The starting design is a helical minibinder of 94 residues, modelled with its first two helices lying against the strands and loops of a MoaD/ThiS family protein from Bacillota.

Target sequence: MQVINTGNVPDKKLITVVLRSHINPSPNLEGFSIGKKMQVKLPYDMCLDEFLKTFFHENLNEIGLIAINGRMVNSRRTLSEGDFIDIFSRIAGG

Starting design: MLELEEEKMRRLFEVVRNAESEEQLEAVAELFGNLYRVLVRALLRLLFEAESGGLPRAERERIIREVRERHRRYRRLARKFARAARRRYRKLQQ

Structure prediction before any mutation:
């Protein structure tokens, strides 16, 4: 399990989400592999748009579709414990 | 590789079944179609290389069988996706 702290948030209010991305994070995440699930620890009140800016900011333009738990969502959706975040590339292949 | 693109196609079934608008449905379908075209082009490239290369006959025939099998699999996935998309579209019209 990979734990990523994204600020000064105390351990009291962290959530765990599952990330599967077909786009590389920026900056790199230790243990990340394209298309493979990894667990990420996040502040409990983080929204999807904050998550994307934190972990994918230089690659935001590569995103084609984002689903949480199999549903396309608004970028202002607050992330919850156990959310499965699926990120698909806009451009398939090379 | 091809396996990564295949996995993306499979994940999009859940997203299409849960599409909440015609716009979401169109977005998922466009991404699926792009992935399908990339996979088919990759298979065609493998087929041309196997038939035009200097490989032993047995190895060439093995590669052709694998390409045909993968192509049949992709076609089945595409037909299943199209049916799921049509079912969802009809529900959205109600």
């Amino acid at each position: 399990m990979q734990v990523i702290n994204t600020g000064n948030v105390p351990d009291k209010k962290l959530i765990t989400v599952v990330l599967r991305s077909h786009i590389n994070p920026s900056p790199n995440l230790e243990g990340f592999s394209i298309g493979k699930k990894m667990q990420v620890k996040l502040p409990y009140d983080m929204c999807l748009d904050e998550f994307l800016k934190t972990f994918f900011h230089e690659n935001l333009n590569e995103i084609g579709l984002i689903a949480i738990n199999g549903r396309m969502v608004n970028s202002r959706r607050t992330l919850s414990e156990g959310d499965f975040i699926d990120i698909f590339s806009r451009i398939a292949g090379g | 590789m091809l396996e990564l693109e295949e996995e993306k196609m499979r994940r999009l079934f859940e997203v299409v079944r849960n599409a909440e608008s015609e716009e979401q449905l169109e977005a998922v379908a466009e991404l699926f179609g792009n992935l399908y075209r990339v996979l088919v082009r990759a298979l065609l490239r493998l087929l041309f290389e196997a038939e035009s290369g200097g490989l032993p006959r047995a190895e060439r025939e093995r590669i052709i069988r694998e390409v045909r099998e993968r192509h049949r699999r992709y076609r089945r996935l595409a037909r299943k996706f199209a049916r799921a998309a049509r079912r969802r579209y009809r529900k959205l019209q109600q």

On the binder's first helix, K8, R11 and L12 gather around target F88, E7 forms a salt bridge with target R20, and V15 rests on target M72. On the second, L31 meets target L65 and F88, while L35 and V38 reach A92 in the target's tail. All structures and outcomes here come from computer prediction, not from laboratory measurement.

Substitutions are always in the binder. Each mutant is compared with the parent sequence, the best design up to that point.

## Mutant 1

Problem: E5 grazes target G93, A27 grazes target M72, and L31 sits against target L65 and F88. Tell me whether E5R/A27Q/L31E affects how the binder binds the target.

Solution: It seems to: predicted binding weakens sharply, and no reliable arrangement of the complex emerges. L31E is a plausible cause, since it puts a charge against hydrophobic side chains, but it is not tested alone.

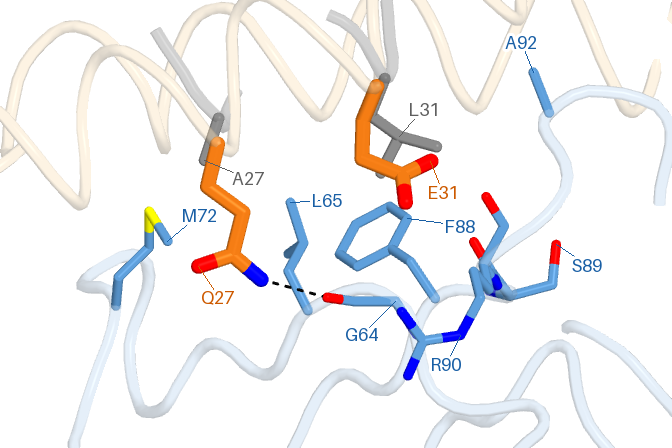
L31E and A27Q near target L65, M72 and F88, with old side chains in gray, new ones in orange and target residues in blue. These views use one predicted model apiece and draw its polar contacts as dashes; the text goes by what most predictions agree on, which may be fewer bonds.

## Mutant 2

Problem: L12 contacts target F88, and E14 lies against target G70. Does L12V/E14R strengthen the binder's hold?

Solution: No, predicted binding gets much weaker, and the binder's placement becomes uncertain. Valine may be too short to reach the aromatic ring, or the charge reversal may be unfavorable near target R71.

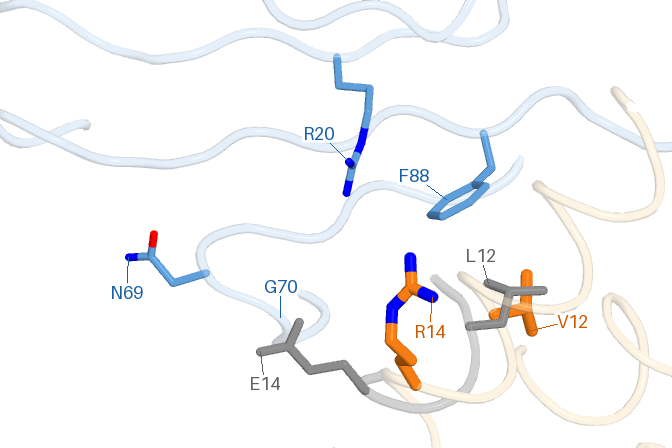
E14R and L12V with target R20, N69, G70 and F88.

## Mutant 3

Problem: R11 leans on target F88 and R20, close to the latter's positive charge. Would you kindly tell me whether R11N is a gain or a loss for binding?

Solution: Seemingly neither; the prediction is a wash. N11 touches the same residues without the like charge. Any relief from repulsion may be offset by the smaller side chain's reduced packing.

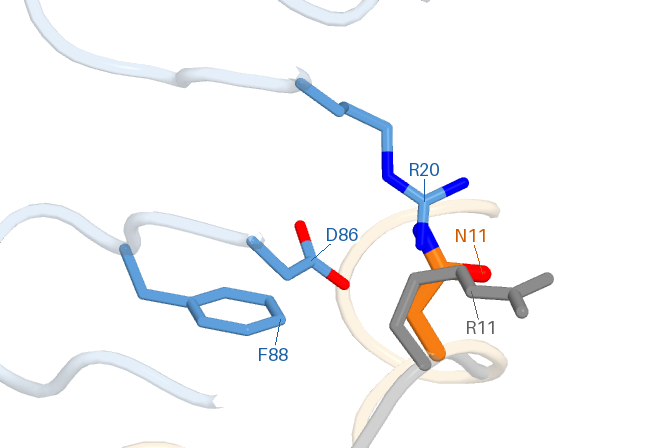
R11N with target R20, D86 and F88.

## Mutant 4

Problem: L4 brushes target H22, I34 and G35, and V28 brushes target L65. N18 touches target R71 and hydrogen-bonds to the backbone of target G70. Tell me whether L4Y/N18Y/V28Y affects binding.

Solution: It seems to: modelled binding falls steeply, leaving no dependable pose. The tyrosines may crowd the interface, and the hydrogen bond from position 18 may be lost.

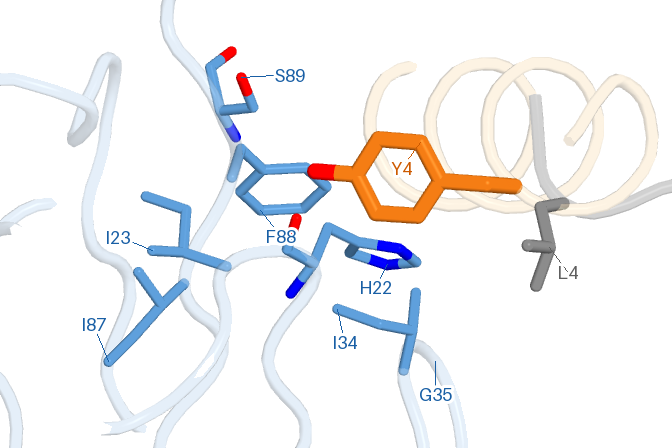
L4Y, with the mutant overlaid on the parent's pose, near target H22, I34 and G35.

## Mutant 5

Problem: A27 lightly touches target M72, L31 meets target L65 and F88, and L35 rests on target A92. Does A27Q/L31V/L35Y strengthen the binder's hold?

Solution: Yes, predicted binding is much stronger, and this becomes the parent sequence. Q27 lies against target M72 and hydrogen-bonds to the backbone of target G64. V31 fits against target G64 and L65. Y35 keeps the contact with target A92 and adds a hydrogen bond to the backbone of target S89. Elsewhere, L12 reaches target L65, and N34 bonds to the backbone of target R90.

The smaller valine may let the helix settle while longer polar groups reach exposed backbone, though no single substitution can take the credit. A27Q also appears in mutant 1, so its companions evidently matter.

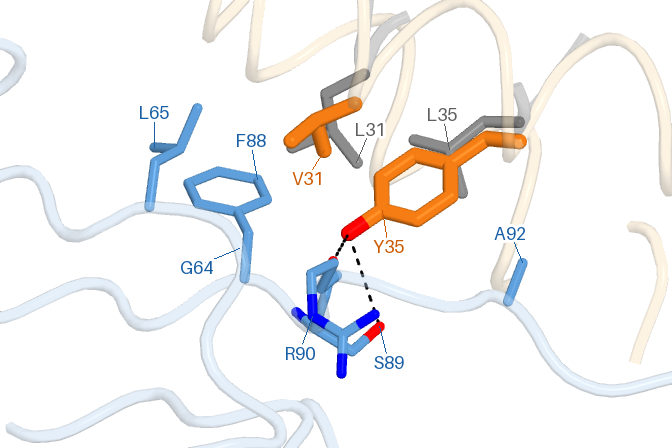
L31V and L35Y with target G64, L65, F88, S89 and A92.

## Mutant 6

Problem: In the new parent, R11 still lies against target R20 and F88, but also hydrogen-bonds to target H22 and forms a salt bridge with target D86. V38 contacts target A92. Is R11H/V38G a gain or a loss for binding, in your view?

Solution: Seemingly a clear gain in the prediction, and both substitutions are carried forward. H11 gives up the bonds to target H22 and D86, keeps the packing and hydrogen-bonds to target R20. G38 only skims target A92, and Q27 loses its backbone bond.

A largely neutral ring that can accept a hydrogen bond plausibly suits a spot between arginine and phenylalanine. Removing the charge alone makes little difference in mutant 3, so the new bond or the change at position 38 may matter more.

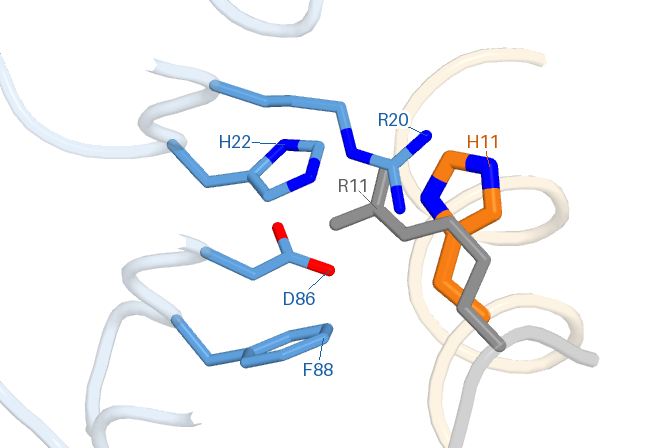
R11H with target R20, H22, D86 and F88.

## Mutant 7

Problem: K8 touches target H22 and hydrogen-bonds to target S89. Tell me whether K8A affects binding.

Solution: It seems to: predicted binding clearly improves, and K8A joins the parent sequence. A8 nestles against target H22 and F88, and R45 gains a hydrogen bond to the backbone of target G94. E5 loses its bond to the backbone of target G93, and Y35 loses a bond to target S89 while keeping the one to its backbone. A small, helix-friendly methyl group probably fits this spot better than a long, charged chain.

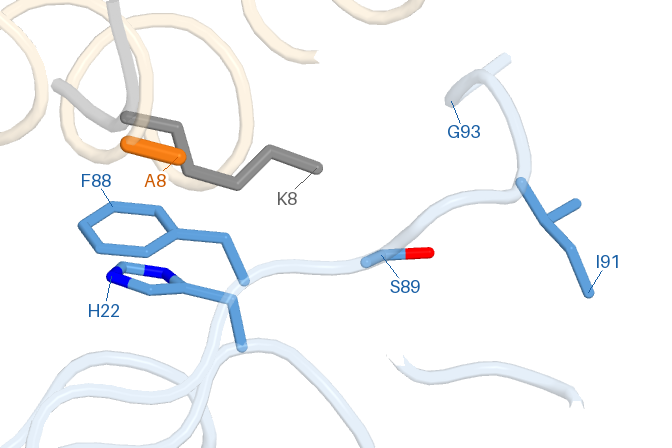
K8A with target H22, F88 and S89.

## Mutant 8

Problem: Y35 lies against target F88 and S89 and bonds to the latter's backbone. Does Y35P strengthen the binder's hold?

Solution: No, computed binding gets far weaker. P35 makes no lasting contact with the target. V31 now meets target F88, and Q27 and N34 find the backbone of target G64 and S89 respectively, but these do not compensate. Proline removes both ring and hydroxyl, and probably distorts the helix too.

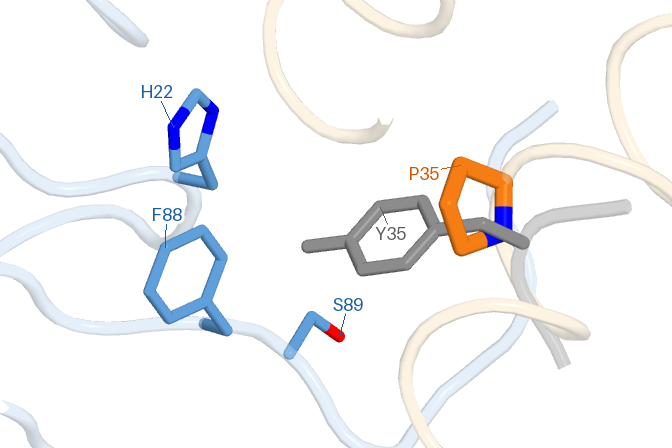
Y35P with target H22, F88 and S89.

## Mutant 9

Problem: V15 rests on target M72, A42 grazes target G94, and R45 bonds to that glycine's backbone. Would you call V15K/A42G/R45S a gain or a loss?

Solution: Seemingly a large loss in predicted binding, with no trustworthy pose. Lysine brings charge to a hydrophobic contact, glycine can loosen a helix, and serine is probably too short to reach the target's tail. Any of these could contribute.

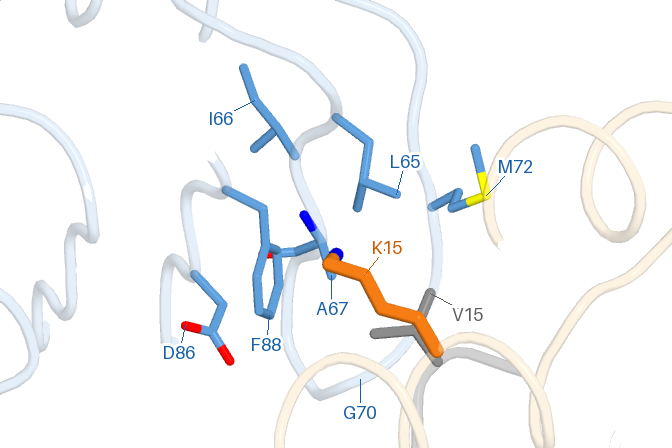
V15K, with the mutant overlaid on the parent's pose, near target L65, A67 and M72.

## Mutant 10

Problem: A8 touches target H22 and F88, L12 touches target L65 and F88, and Y35 engages target F88 and S89. Tell me whether A8L/L12R/Y35R affects binding.

Solution: It seems to: predicted binding weakens greatly. L8 meets target H22 and G35 but leaves F88, R12 retains only target F88, and R35 merely brushes the target's tail. N34 picks up target A92. Added bulk and charge appear to break up the cluster around target F88.

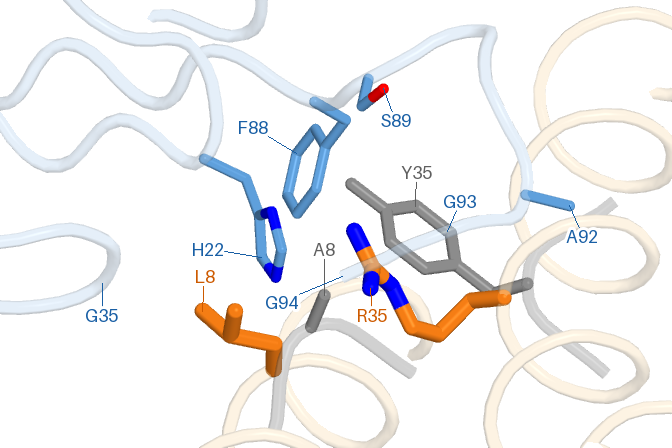
Y35R and A8L with target H22, G35, F88, S89 and A92.

## Mutant 11

Problem: V15 and Q27 both contact target M72. Does V15A/Q27D strengthen the binder's hold?

Solution: No, binding is expected to be much weaker, and the complex has no well-defined arrangement. Both replacements are shorter and one is charged, which probably leaves the methionine poorly covered.

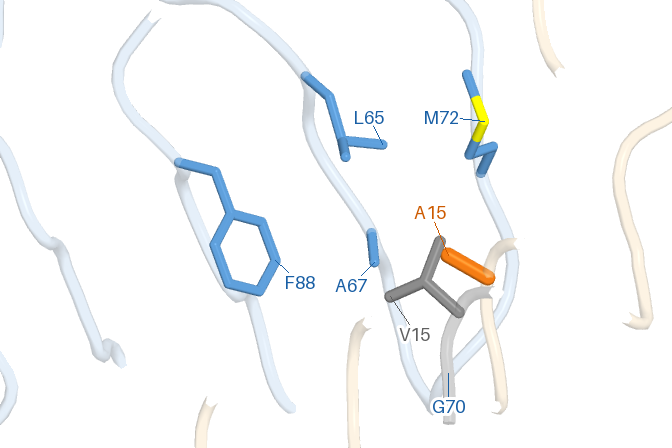
V15A with target L65, A67 and M72.

## Mutant 12

Problem: E14 lies against target G70, while V15 and Q27 meet target M72. Would you kindly judge whether E14T/V15S/Q27N is a gain or a loss?

Solution: Seemingly a heavy loss in the model. T14 only grazes target G70, S15 skims target L65, A67 and G70, and N27 has no stable contact. V28 takes up target M72, but N18 loses its packing against target R71 and R45 its bond to target G94. Short polar side chains seem unable to fill this region, although position 15 is never changed alone.

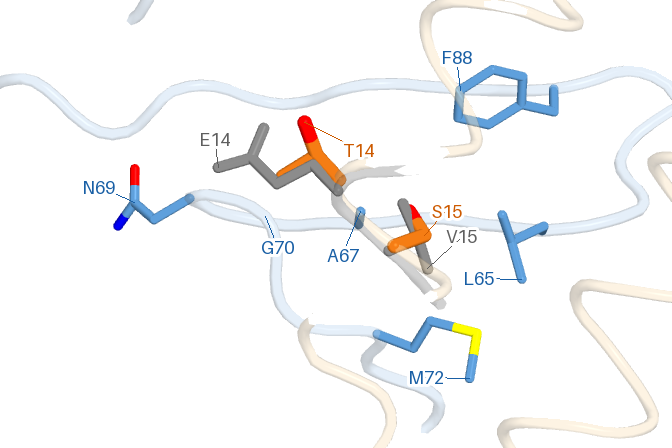
V15S and E14T with target L65, A67, G70 and M72.

## Mutant 13

Problem: L12 sits against target L65 and F88. Tell me whether L12F affects binding.

Solution: It seems to: predicted binding drops sharply. F12 touches the same residues, so the contacts do not explain the result. The rigid ring may fit less well than leucine, suggesting that shape matters here as well as hydrophobicity.

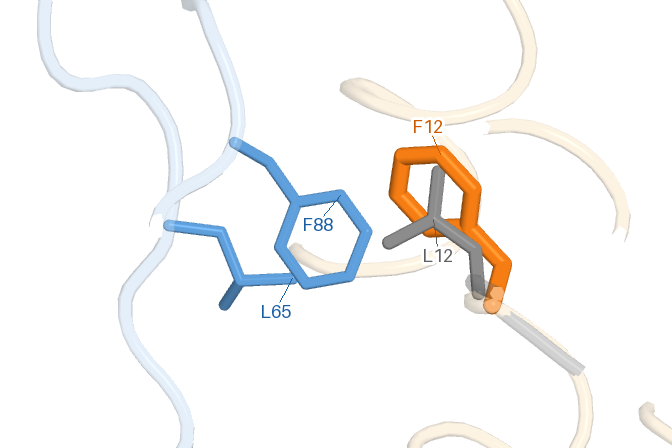
L12F with target L65 and F88.

## Mutant 14

Problem: N18 touches target R71 and bonds to the backbone of target G70. Does N18Q strengthen the binder's hold?

Solution: No, predicted binding stays roughly where it was, and the parent is kept. Q18 preserves those interactions, adds a hydrogen bond to target R71 and packs against target G70. E14 loses that glycine, while V28 gains target M72. Either amide appears able to serve this loop.

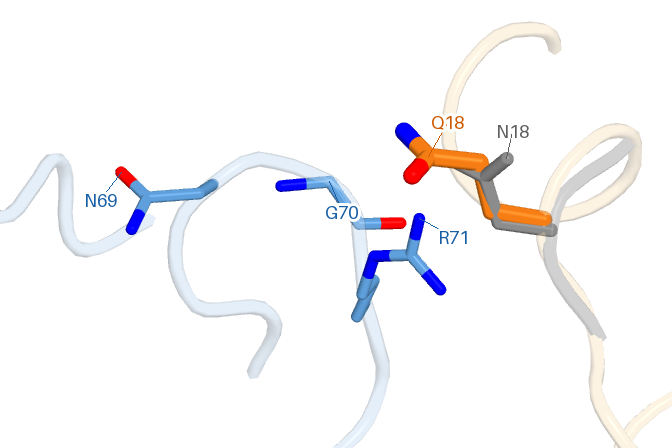
N18Q with target N69, G70 and R71.

## Mutant 15

Problem: R65 and Y89, on the binder's third helix, have no consistent contact with the target. Is R65A/Y89H a gain or a loss, in your view?

Solution: Seemingly neither; computed binding is about the same, and the parent stands. The new residues also stay clear of the target, which probably explains the indifference.

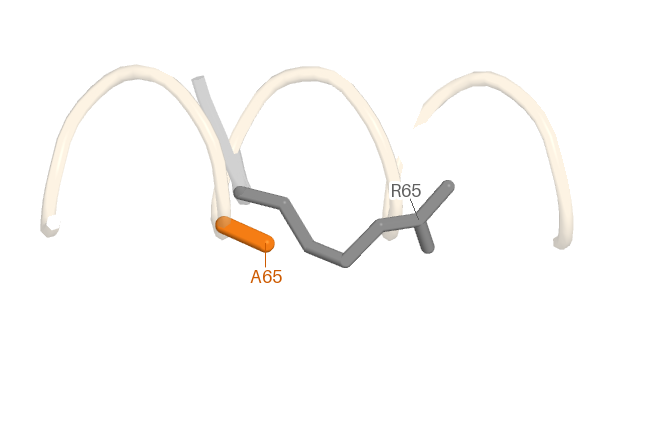
R65A, with no target residue close enough to be drawn.

## Mutant 16

Problem: V28 contacts target L65, and N34 bonds to the backbone of target R90. Tell me whether V28W/N34E affects binding.

Solution: It seems to: predicted binding is far weaker, and the binder cannot be placed with confidence. Tryptophan may be too large, as tyrosine may be in mutant 4. Glutamate's side chain also cannot donate a hydrogen bond as asparagine's can. The two effects cannot be separated here.

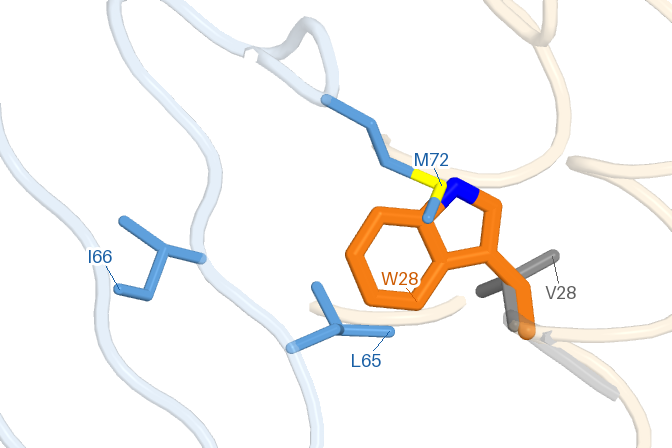
V28W, with the mutant overlaid on the parent's pose, near target L65, I66 and M72.

## What the target wants

The best design is mutant 7, carrying K8A/R11H/A27Q/L31V/L35Y/V38G. It is predicted to bind far better than the starting design, with a confidently modelled interface.

Final design: MLELEEEAMRHLFEVVRNAESEEQLEQVAEVFGNYYRGLVRALLRLLFEAESGGLPRAERERIIREVRERHRRYRRLARKFARAARRRYRKLQQ

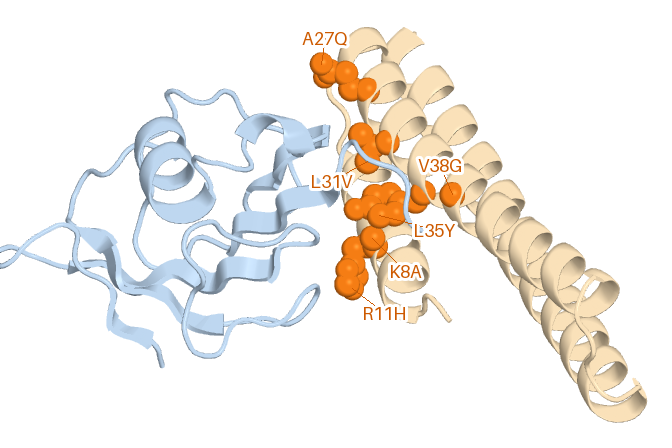
The final complex, with the target in pale blue, the binder in pale orange and side chains that differ from the start as orange spheres.

The predictions favor close, modestly sized packing on the hydrophobic surface formed by target L65, M72 and F88. On the binder, that means alanine at 8, leucine at 12, and valine at 15, 28 and 31, with Q24 and Q27 also covering target M72.

Around that core, they favor side chains that can hydrogen-bond: H11 to target R20, asparagine or glutamine at 18 to the backbone of target G70, and N34, Y35 and R45 to the backbone of target R90, S89 and G94 respectively. Y35 also lays its ring against target F88.

They disfavor phenylalanine at 12 and proline at 35, each tested alone. Less certainly, because the substitutions come in groups, they disfavor charge at 12, 15, 31 or 35, large aromatics at 28, and shortening the side chains that cover target M72. The changes tried on the third helix make little predicted difference.